How does a protein take hold of a greasy helix flanked by charged and polar side chains? It has to cover the hydrocarbon without stranding the groups that need water or a hydrogen bond. That was the problem posed by our target, a MazF-family toxin from a Lactobacillaceae toxin-antitoxin system. All structures and binding effects here were computed, not measured in a laboratory.

The target: MKIENTDIVYAYVRFSDKSGGKSRPVLIFQMPGYPLIAYKITSRYDNKPDYLKRVFYEIKHWQEAGLRKKSWVDTAFKIDMNRLQIVSIFGQLHIEDVIGLRDFINQL

The starting binder, a nanobody: QVQLQESGGGLVQPGGSLRLSCAASGDIFSILYMGWYRQSPGKQRELVATISSSNRKHHVYSVKGRFTISRENAKNAWYLQMNSLKPEDTGVYYCHALDSRLLYSWGQGTQVTVSS

Structure prediction before any mutation:
Amino acid sequence: MKIENTDIVYAYVRFSDKSGGKSRPVLIFQMPGYPLIAYKITSRYDNKPDYLKRVFYEIKHWQEAGLRKKSWVDTAFKIDMNRLQIVSIFGQLHIEDVIGLRDFINQL
Amino acid sequence: QVQLQESGGGLVQPGGSLRLSCAASGDIFSILYMGWYRQSPGKQRELVATISSSNRKHHVYSVKGRFTISRENAKNAWYLQMNSLKPEDTGVYYCHALDSRLLYSWGQGTQVTVSS
């Protein structure tokens, strides 16, 4: 299974304490000059504190990206690729969201 | 870096067809996304259609069913087939690429004029 930059995948994510893991959607994304990593994708936004909401990028074209509902990229929840076991590919981020996410991250 | 050159624009009557071409050169294997944008007189440049490195296509609602983005890997070329053209489709059409460094490249543009 070939995984590419900007792919949205369903992956088993091992906990950092190695006590187990949880499967979830993640975005495979590489900012220029940095390693390829994964970011958590969540559909849970409205009940989050403001300090968390400030680092959630709203995916504008989530349906075209293969997601089933409005979703955000949690830019503070970075996951090393070695913690992932890829289960399946949902899709790929729309070009406008790649640009939007790049700009969002650069402004933090 | 990627260099892009559009061709295929022109004057056409309403209901007519045109096929725009984009020739790419340079670091073409780094391209993540290719798009076609257009700019009508007095308006901002707007997305028309995109295709990703994984061949995922998207067309904006106003052109869906009338325009089709495609690519031809053997020629390092991408196309916009435009059918059932309307006067509101008039504008300068730009080929656009986003590479793996998340850097933009633009073509110089090709004029499409739809008028009777």

Numbering runs sequentially along each chain, following no antibody scheme. At the start, the binder's Tyr33 in CDR1, Thr50 in CDR2, and Leu98, Leu102 and Tyr104 in CDR3 met the target helix bearing Ile95, Val98, Ile99 and Arg102. Other CDR2 residues reached the target's polar Glu4, Glu64, Gln92 and His94. Each mutant was made from the best design so far, which I'll call the incumbent.

## Mutant 1: positions 58, 98 and 102

Changing histidine 58 to methionine, leucine 98 to phenylalanine and leucine 102 to alanine was predicted to render the binder far less potent than the incumbent. His58 had rested against the target's Glu64 and His94, Leu98 against its Ile95 and Val98, and Leu102 against its Phe29, Pro32 and Arg102. No reliable complex emerged, so I can't apportion the blame.

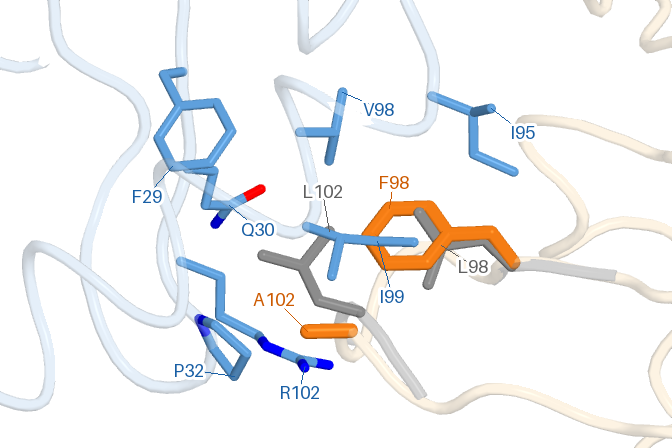
Leucine 102 to alanine and leucine 98 to phenylalanine, overlaid on the earlier pose, with old side chains gray, new ones orange, and target residues including Phe29, Ile95 and Arg102 blue. These views use one predicted model apiece and draw its polar contacts as dashes; the text counts only contacts that most of the models share.

## Mutant 2: positions 56 and 104

In the modelled complex, the mutant with arginine 56 to asparagine and tyrosine 104 to leucine bound more favorably than the incumbent. The long arginine had leaned on the target's Gly91, whereas the short amide hydrogen-bonded to its Gln92. Leu104 kept the tyrosine's contact with target Ile99. The new bond may explain the gain, though neither mutation was tested alone. Both were carried forward.

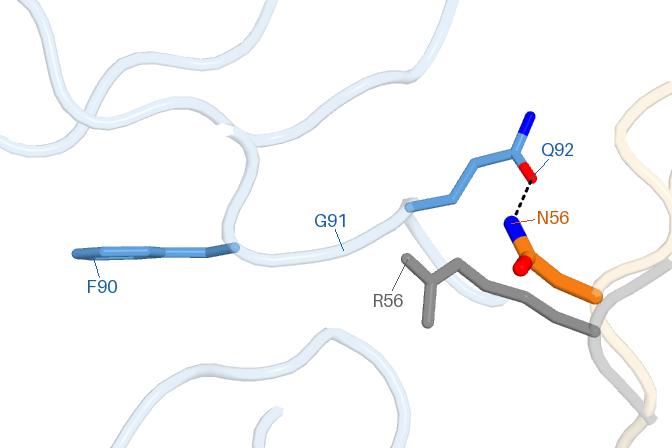
Arginine 56 to asparagine, beside target Phe90, Gly91 and Gln92.

## Mutant 3: positions 53 and 102

Serine 53 to asparagine with leucine 102 to asparagine was flagged for a large predicted loss of affinity. Ser53 had only grazed the target's Glu4, while Leu102 had nestled against its Phe29 and Pro32. I suspect the polar amide suited that greasy spot poorly, but the mutant could not be placed with confidence.

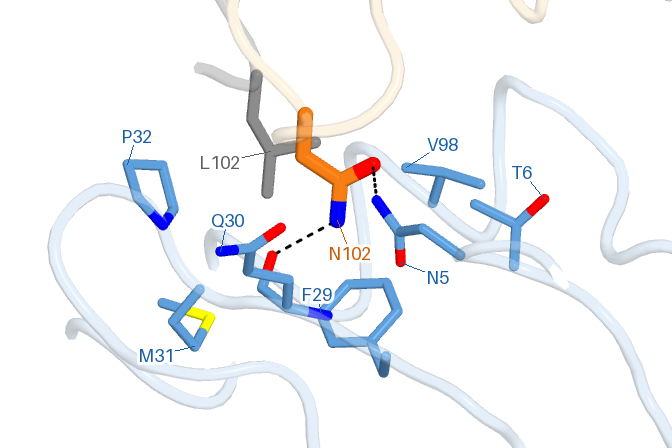
Leucine 102 to asparagine, near target Phe29, Pro32 and Val98.

## Mutant 4: positions 33 and 102

Next came tyrosine 33 to phenylalanine and leucine 102 to glutamine, and the result was a far looser predicted binder than the incumbent. Phenylalanine lacks the hydroxyl through which Tyr33 could bond to the target's Thr6 and Leu93 backbone, and glutamine made the side chain facing its Phe29 polar. Without a trustworthy structure, either mutation could have been responsible.

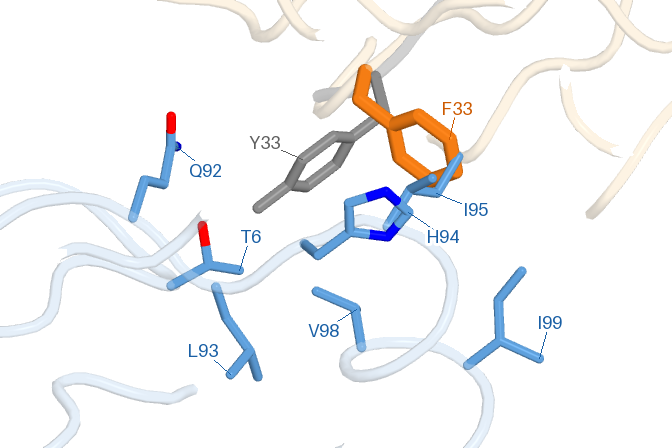
Tyrosine 33 to phenylalanine, overlaid on the earlier pose near target Thr6, Leu93 and Ile95.

## Mutant 5: position 102

With leucine 102 to aspartate, computed binding came out far weaker than the incumbent's. This mutation alone left the binder without a credible pose. Leucine had lain against the target's Phe29, Pro32 and Arg102. You might expect aspartate to pair with that arginine, but stripping water from a carboxylate beside nonpolar residues probably cost too much.

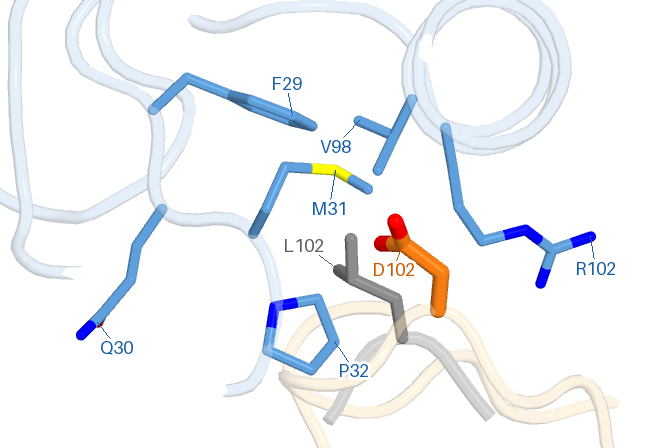
Leucine 102 to aspartate, overlaid on the earlier pose near target Phe29, Pro32 and Arg102.

## Mutant 6: positions 52 and 98

With serine 52 to threonine and leucine 98 to threonine, the binder's predicted hold on the target loosened. Thr52 kept the hydrogen bond to the target's Gln92 and added packing there. But where the incumbent's Leu98 spanned target Ile95, Val98 and Ile99, Thr98 reached only Ile95, and the binder's Leu102 slipped off target Pro32. Thinner hydrophobic cover apparently outweighed gains elsewhere, including a bond from Ser53 to target Glu4.

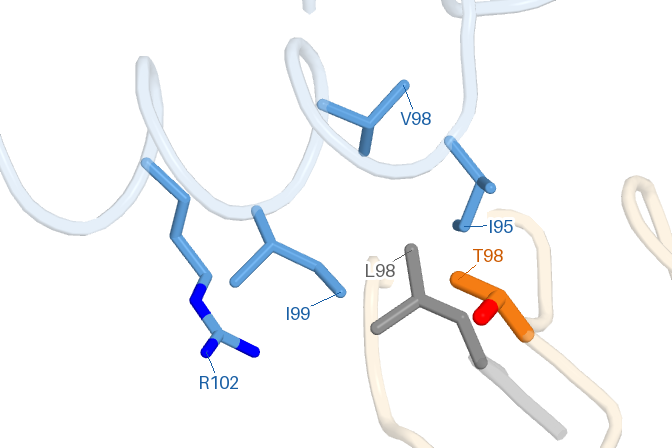
Leucine 98 to threonine, facing target Ile95, Val98 and Ile99.

## Mutant 7: positions 33, 56 and 98

Together, tyrosine 33 to glycine, asparagine 56 to serine and leucine 98 to proline were predicted to make the binder far less potent. Glycine removed the ring covering the target's Ile95 and Val98, serine shortened a partner of its Gln92, and proline may have bent CDR3 away from the helix. No dependable pose was available to separate these effects.

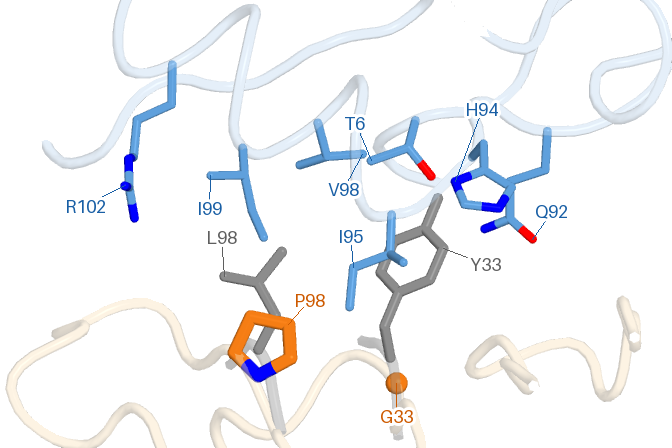
Tyrosine 33 to glycine and leucine 98 to proline, overlaid on the earlier pose near target Ile95, Val98 and Ile99.

## Mutant 8: positions 33, 52 and 98

As modelled, the mutant carrying tyrosine 33 to methionine, serine 52 to tyrosine and leucine 98 to tryptophan bound far less favorably than the incumbent. Little Ser52 had bonded to the target's Gln92, while Tyr33 and Leu98 shared its Ile95 and Val98. Bulky rings at 52 and 98 may have overcrowded that surface, although the mutant's placement remained uncertain.

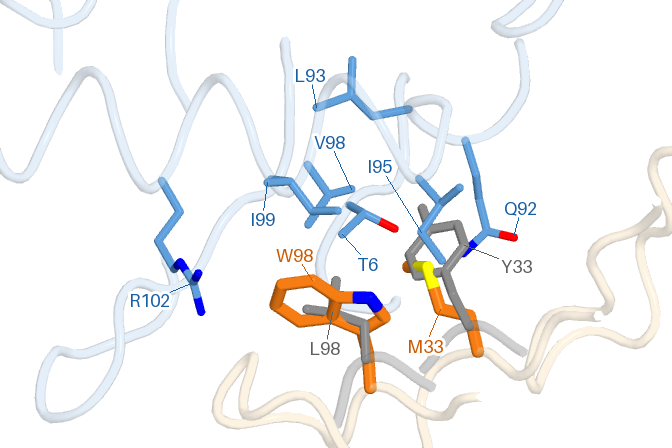
Tyrosine 33 to methionine and leucine 98 to tryptophan, with target Gln92, Ile95 and Val98.

## Mutant 9: positions 52, 96 and 102

For serine 52 to alanine, histidine 96 to asparagine and leucine 102 to valine, the prediction flagged a loss of affinity. Ala52 could not hydrogen-bond to the target's Gln92, Asn56 lost its bond there too, and Ser54 switched to that glutamine from target Glu4. The shorter Val102 kept its backbone bond to target Arg102 but lost contact with Pro32. Binder position 96 merely brushed the helix either way, so the other mutations seem likelier causes.

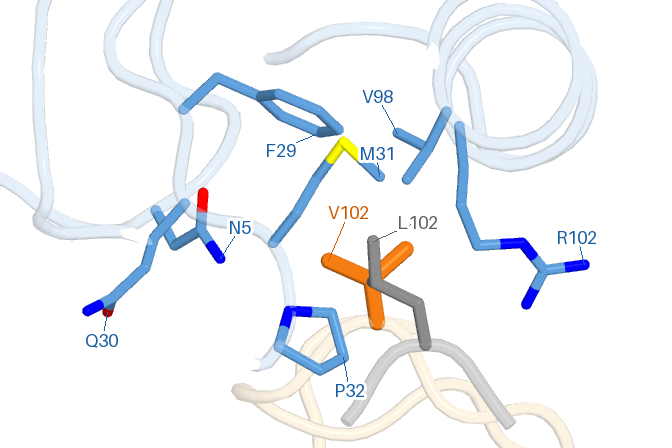
Leucine 102 to valine, among target Phe29, Pro32 and Arg102.

## Mutant 10: position 102

Here the mutation was leucine 102 to methionine, and it gave a looser predicted binder than the incumbent. Methionine kept leucine's contacts, including the backbone bond to the target's Arg102, and even reached its Val98. The contacts don't explain the loss. Perhaps the flexible chain paid more than branched leucine to settle into place.

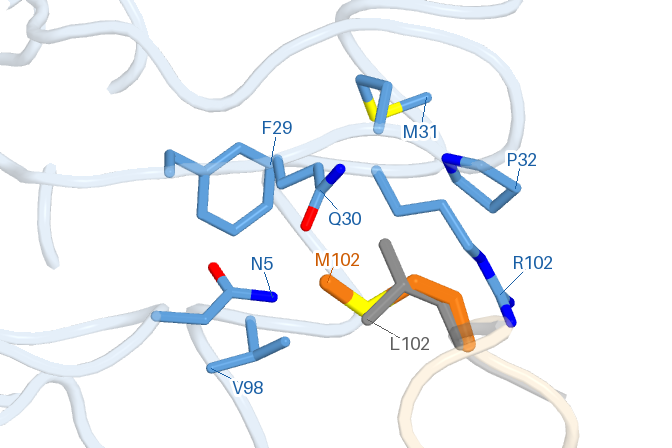
Leucine 102 to methionine, with target Phe29, Pro32, Val98 and Arg102.

## Mutant 11: positions 54 and 104

With serine 54 to aspartate and leucine 104 to tryptophan, predicted binding came out far weaker. Ser54 had hydrogen-bonded to the target's Glu4, which an aspartate would tend to repel. Tryptophan may also have been awkwardly large where Leu104 met target Ile99. Both ideas remain inferences, since no convincing complex formed.

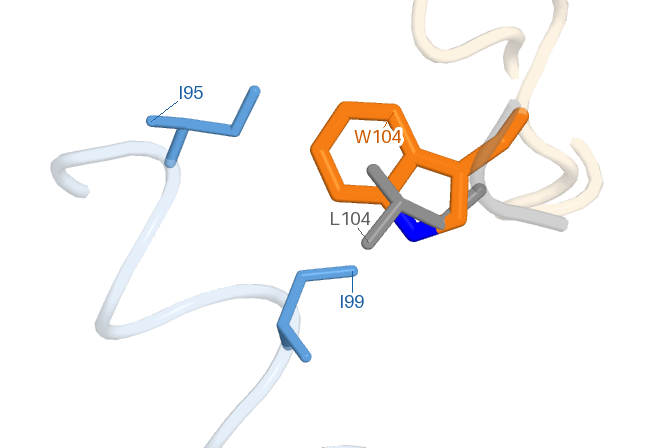
Leucine 104 to tryptophan, beside target Ile95 and Ile99.

## Mutant 12: positions 33, 50 and 56

With tyrosine 33 to aspartate, threonine 50 to serine and asparagine 56 to tyrosine, the computed grip slackened greatly. Tyr33 and Thr50 had both pressed on the target's Ile95, and Asn56 had bonded to its Gln92. The new arrangement was unresolved, but trading a ring for a charge and removing a methyl group plausibly left the helix poorly covered.

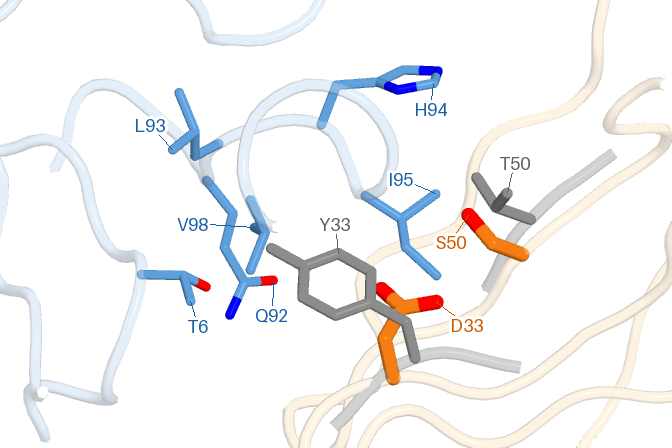
Tyrosine 33 to aspartate and threonine 50 to serine, near target Gln92, Ile95 and Val98.

## Mutant 13: positions 50 and 102

Changing threonine 50 to valine and leucine 102 to tyrosine left the binder, by prediction, far less potent than the incumbent. Valine roughly matches the shape of the threonine that touched the target's Ile95, whereas tyrosine may have overfilled the space by its Phe29 and Pro32. There was no reliable pose to confirm that suspicion.

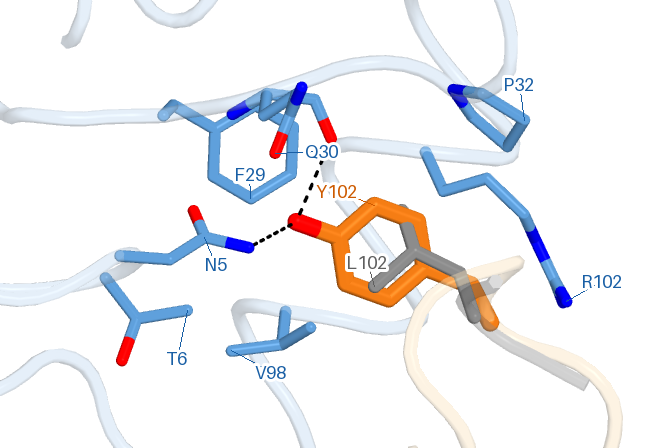
Leucine 102 to tyrosine, near target Phe29, Pro32 and Arg102.

## Mutant 14: positions 52 and 58

In the computed complex, the mutant with serine 52 to phenylalanine and histidine 58 to asparagine bound far less favorably. Phe52 lay against the target's Gln92 without serine's hydrogen bond, and the neighbouring Ser54 and Asn56 lost their bonds to target Glu4 and Gln92. Asn58 gave up histidine's packing on target Glu64 and His94. A new contact from the binder's Tyr61 to that glutamate evidently could not compensate.

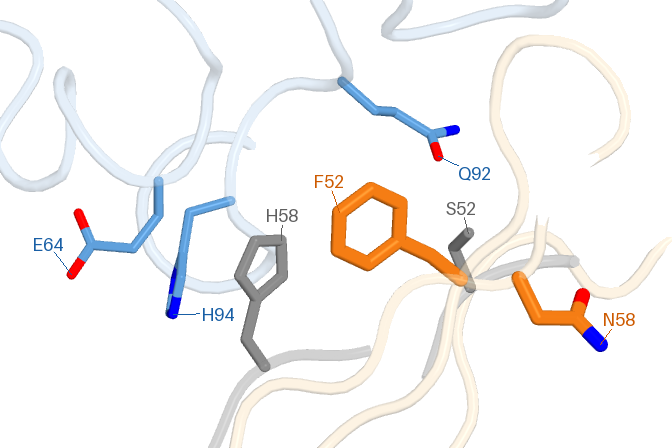
Serine 52 to phenylalanine and histidine 58 to asparagine, with target Glu64, Gln92 and His94.

## Mutant 15: positions 32 and 50

Leucine 32 to histidine with threonine 50 to asparagine drew a flag for a large predicted drop in affinity. Leu32 had scarcely met the target's Asn5; histidine bonded to that residue's backbone and to target Thr6 and Gln92. Asn50 still touched target Ile95. However, the binder's Leu98 lost target Ile99, and its Leu102 lost target Pro32. Hydrogen bonds must compete with water, and here they may have been poor payment for lost packing.

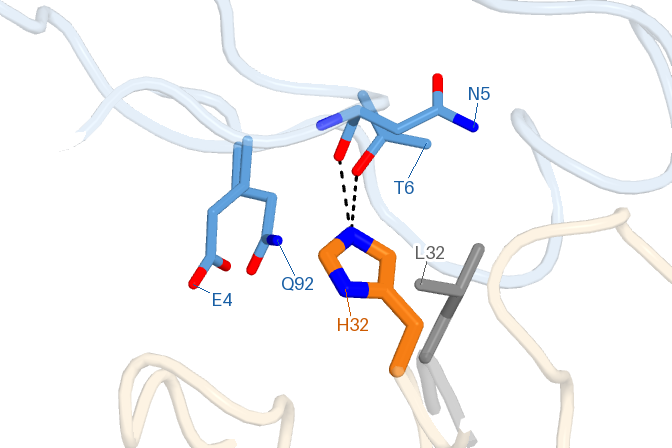
Leucine 32 to histidine, beside target Asn5, Thr6 and Gln92.

## Mutant 16: position 58

Then came histidine 58 to tryptophan, which produced a tighter predicted binder than the incumbent. Both rings rested on the target's Glu64 and His94, so new partners were not the explanation. The broader indole probably covered the same patch more fully. This mutation earned the gain alone, and it was carried forward.

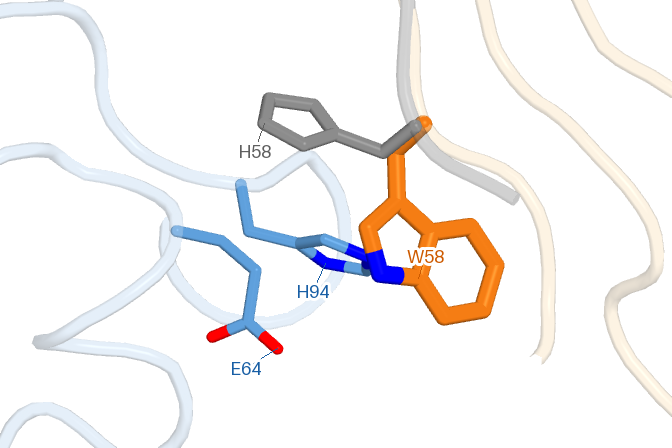
Histidine 58 to tryptophan, against target Glu64 and His94.

## Mutant 17: position 103

With leucine 103 to valine, predicted binding came out about equal to the incumbent's. Although it sat between interface residues in CDR3, position 103 made no lasting target contact with either side chain, which probably explains the indifference. The incumbent stayed.

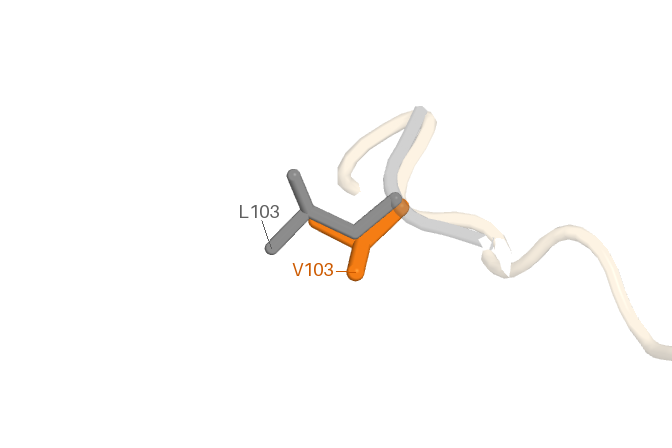
Leucine 103 to valine, with no target residue near enough to draw.

## Mutant 18: positions 33, 101 and 104

With tyrosine 33 to phenylalanine, arginine 101 to glutamine and leucine 104 to glutamate, the modelled hold tightened. Phe33 gave up the hydrogen bonds to the target's Thr6 and Leu93 backbone but packed against its Gln92, Ile95 and Val98. Gln101, like the arginine, only skimmed the target near Pro32. Glu104 exchanged packing on target Ile99 for a salt bridge with target Arg102. That charge pair is an attractive explanation, but no mutant isolated it. All three mutations were kept.

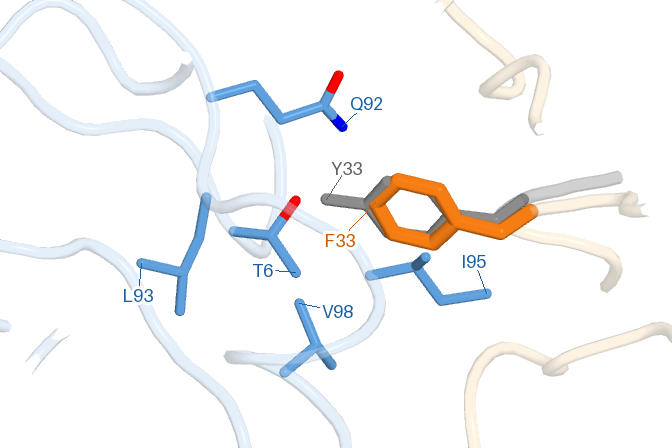
Tyrosine 33 to phenylalanine, among target Thr6, Gln92, Ile95 and Val98.

## What the predictions favor

Mutant 18 was the best overall, predicted to bind far better than the start. It carried the new residues Phe33, Asn56, Trp58, Gln101 and Glu104.

Its sequence: QVQLQESGGGLVQPGGSLRLSCAASGDIFSILFMGWYRQSPGKQRELVATISSSNNKWHVYSVKGRFTISRENAKNAWYLQMNSLKPEDTGVYYCHALDSQLLESWGQGTQVTVSS

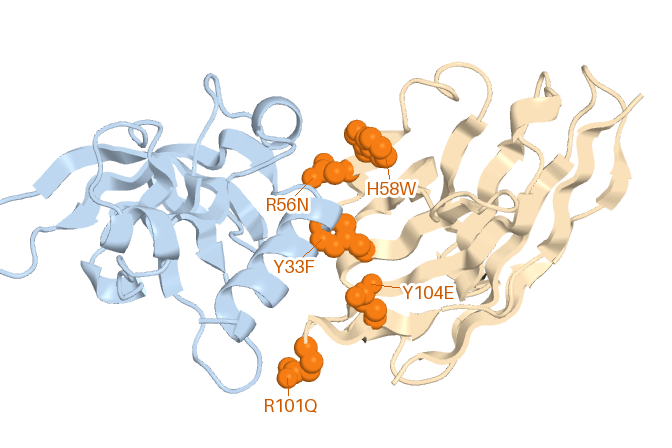
The whole final complex, with the target pale blue, the binder pale orange, and side chains that differ from the start as orange spheres.

So what did this target want? The predictions favored hydrophobic cover over its Ile95, Val98 and Ile99, supplied by an aromatic ring at binder position 33, with the hydroxyl dispensable in the final combination, alongside Thr50 and Leu98. Against the target's Phe29, Pro32 and Arg102 they favored leucine at binder position 102. Every mutant replacing it fared worse, although only aspartate and methionine were tested alone.

Around that core, they favored small polar side chains at binder positions 52, 54 and 56 to bond with the target's Gln92 and Glu4, and a broad ring at 58 against its His94. More tentatively, they favored glutamate at 104 to pair with its Arg102.

They argued against charge or lost bulk in the hydrophobic core, large rings at binder position 52, probably an acid facing the target's Glu4, and extra hydrogen bonds bought at the expense of packing.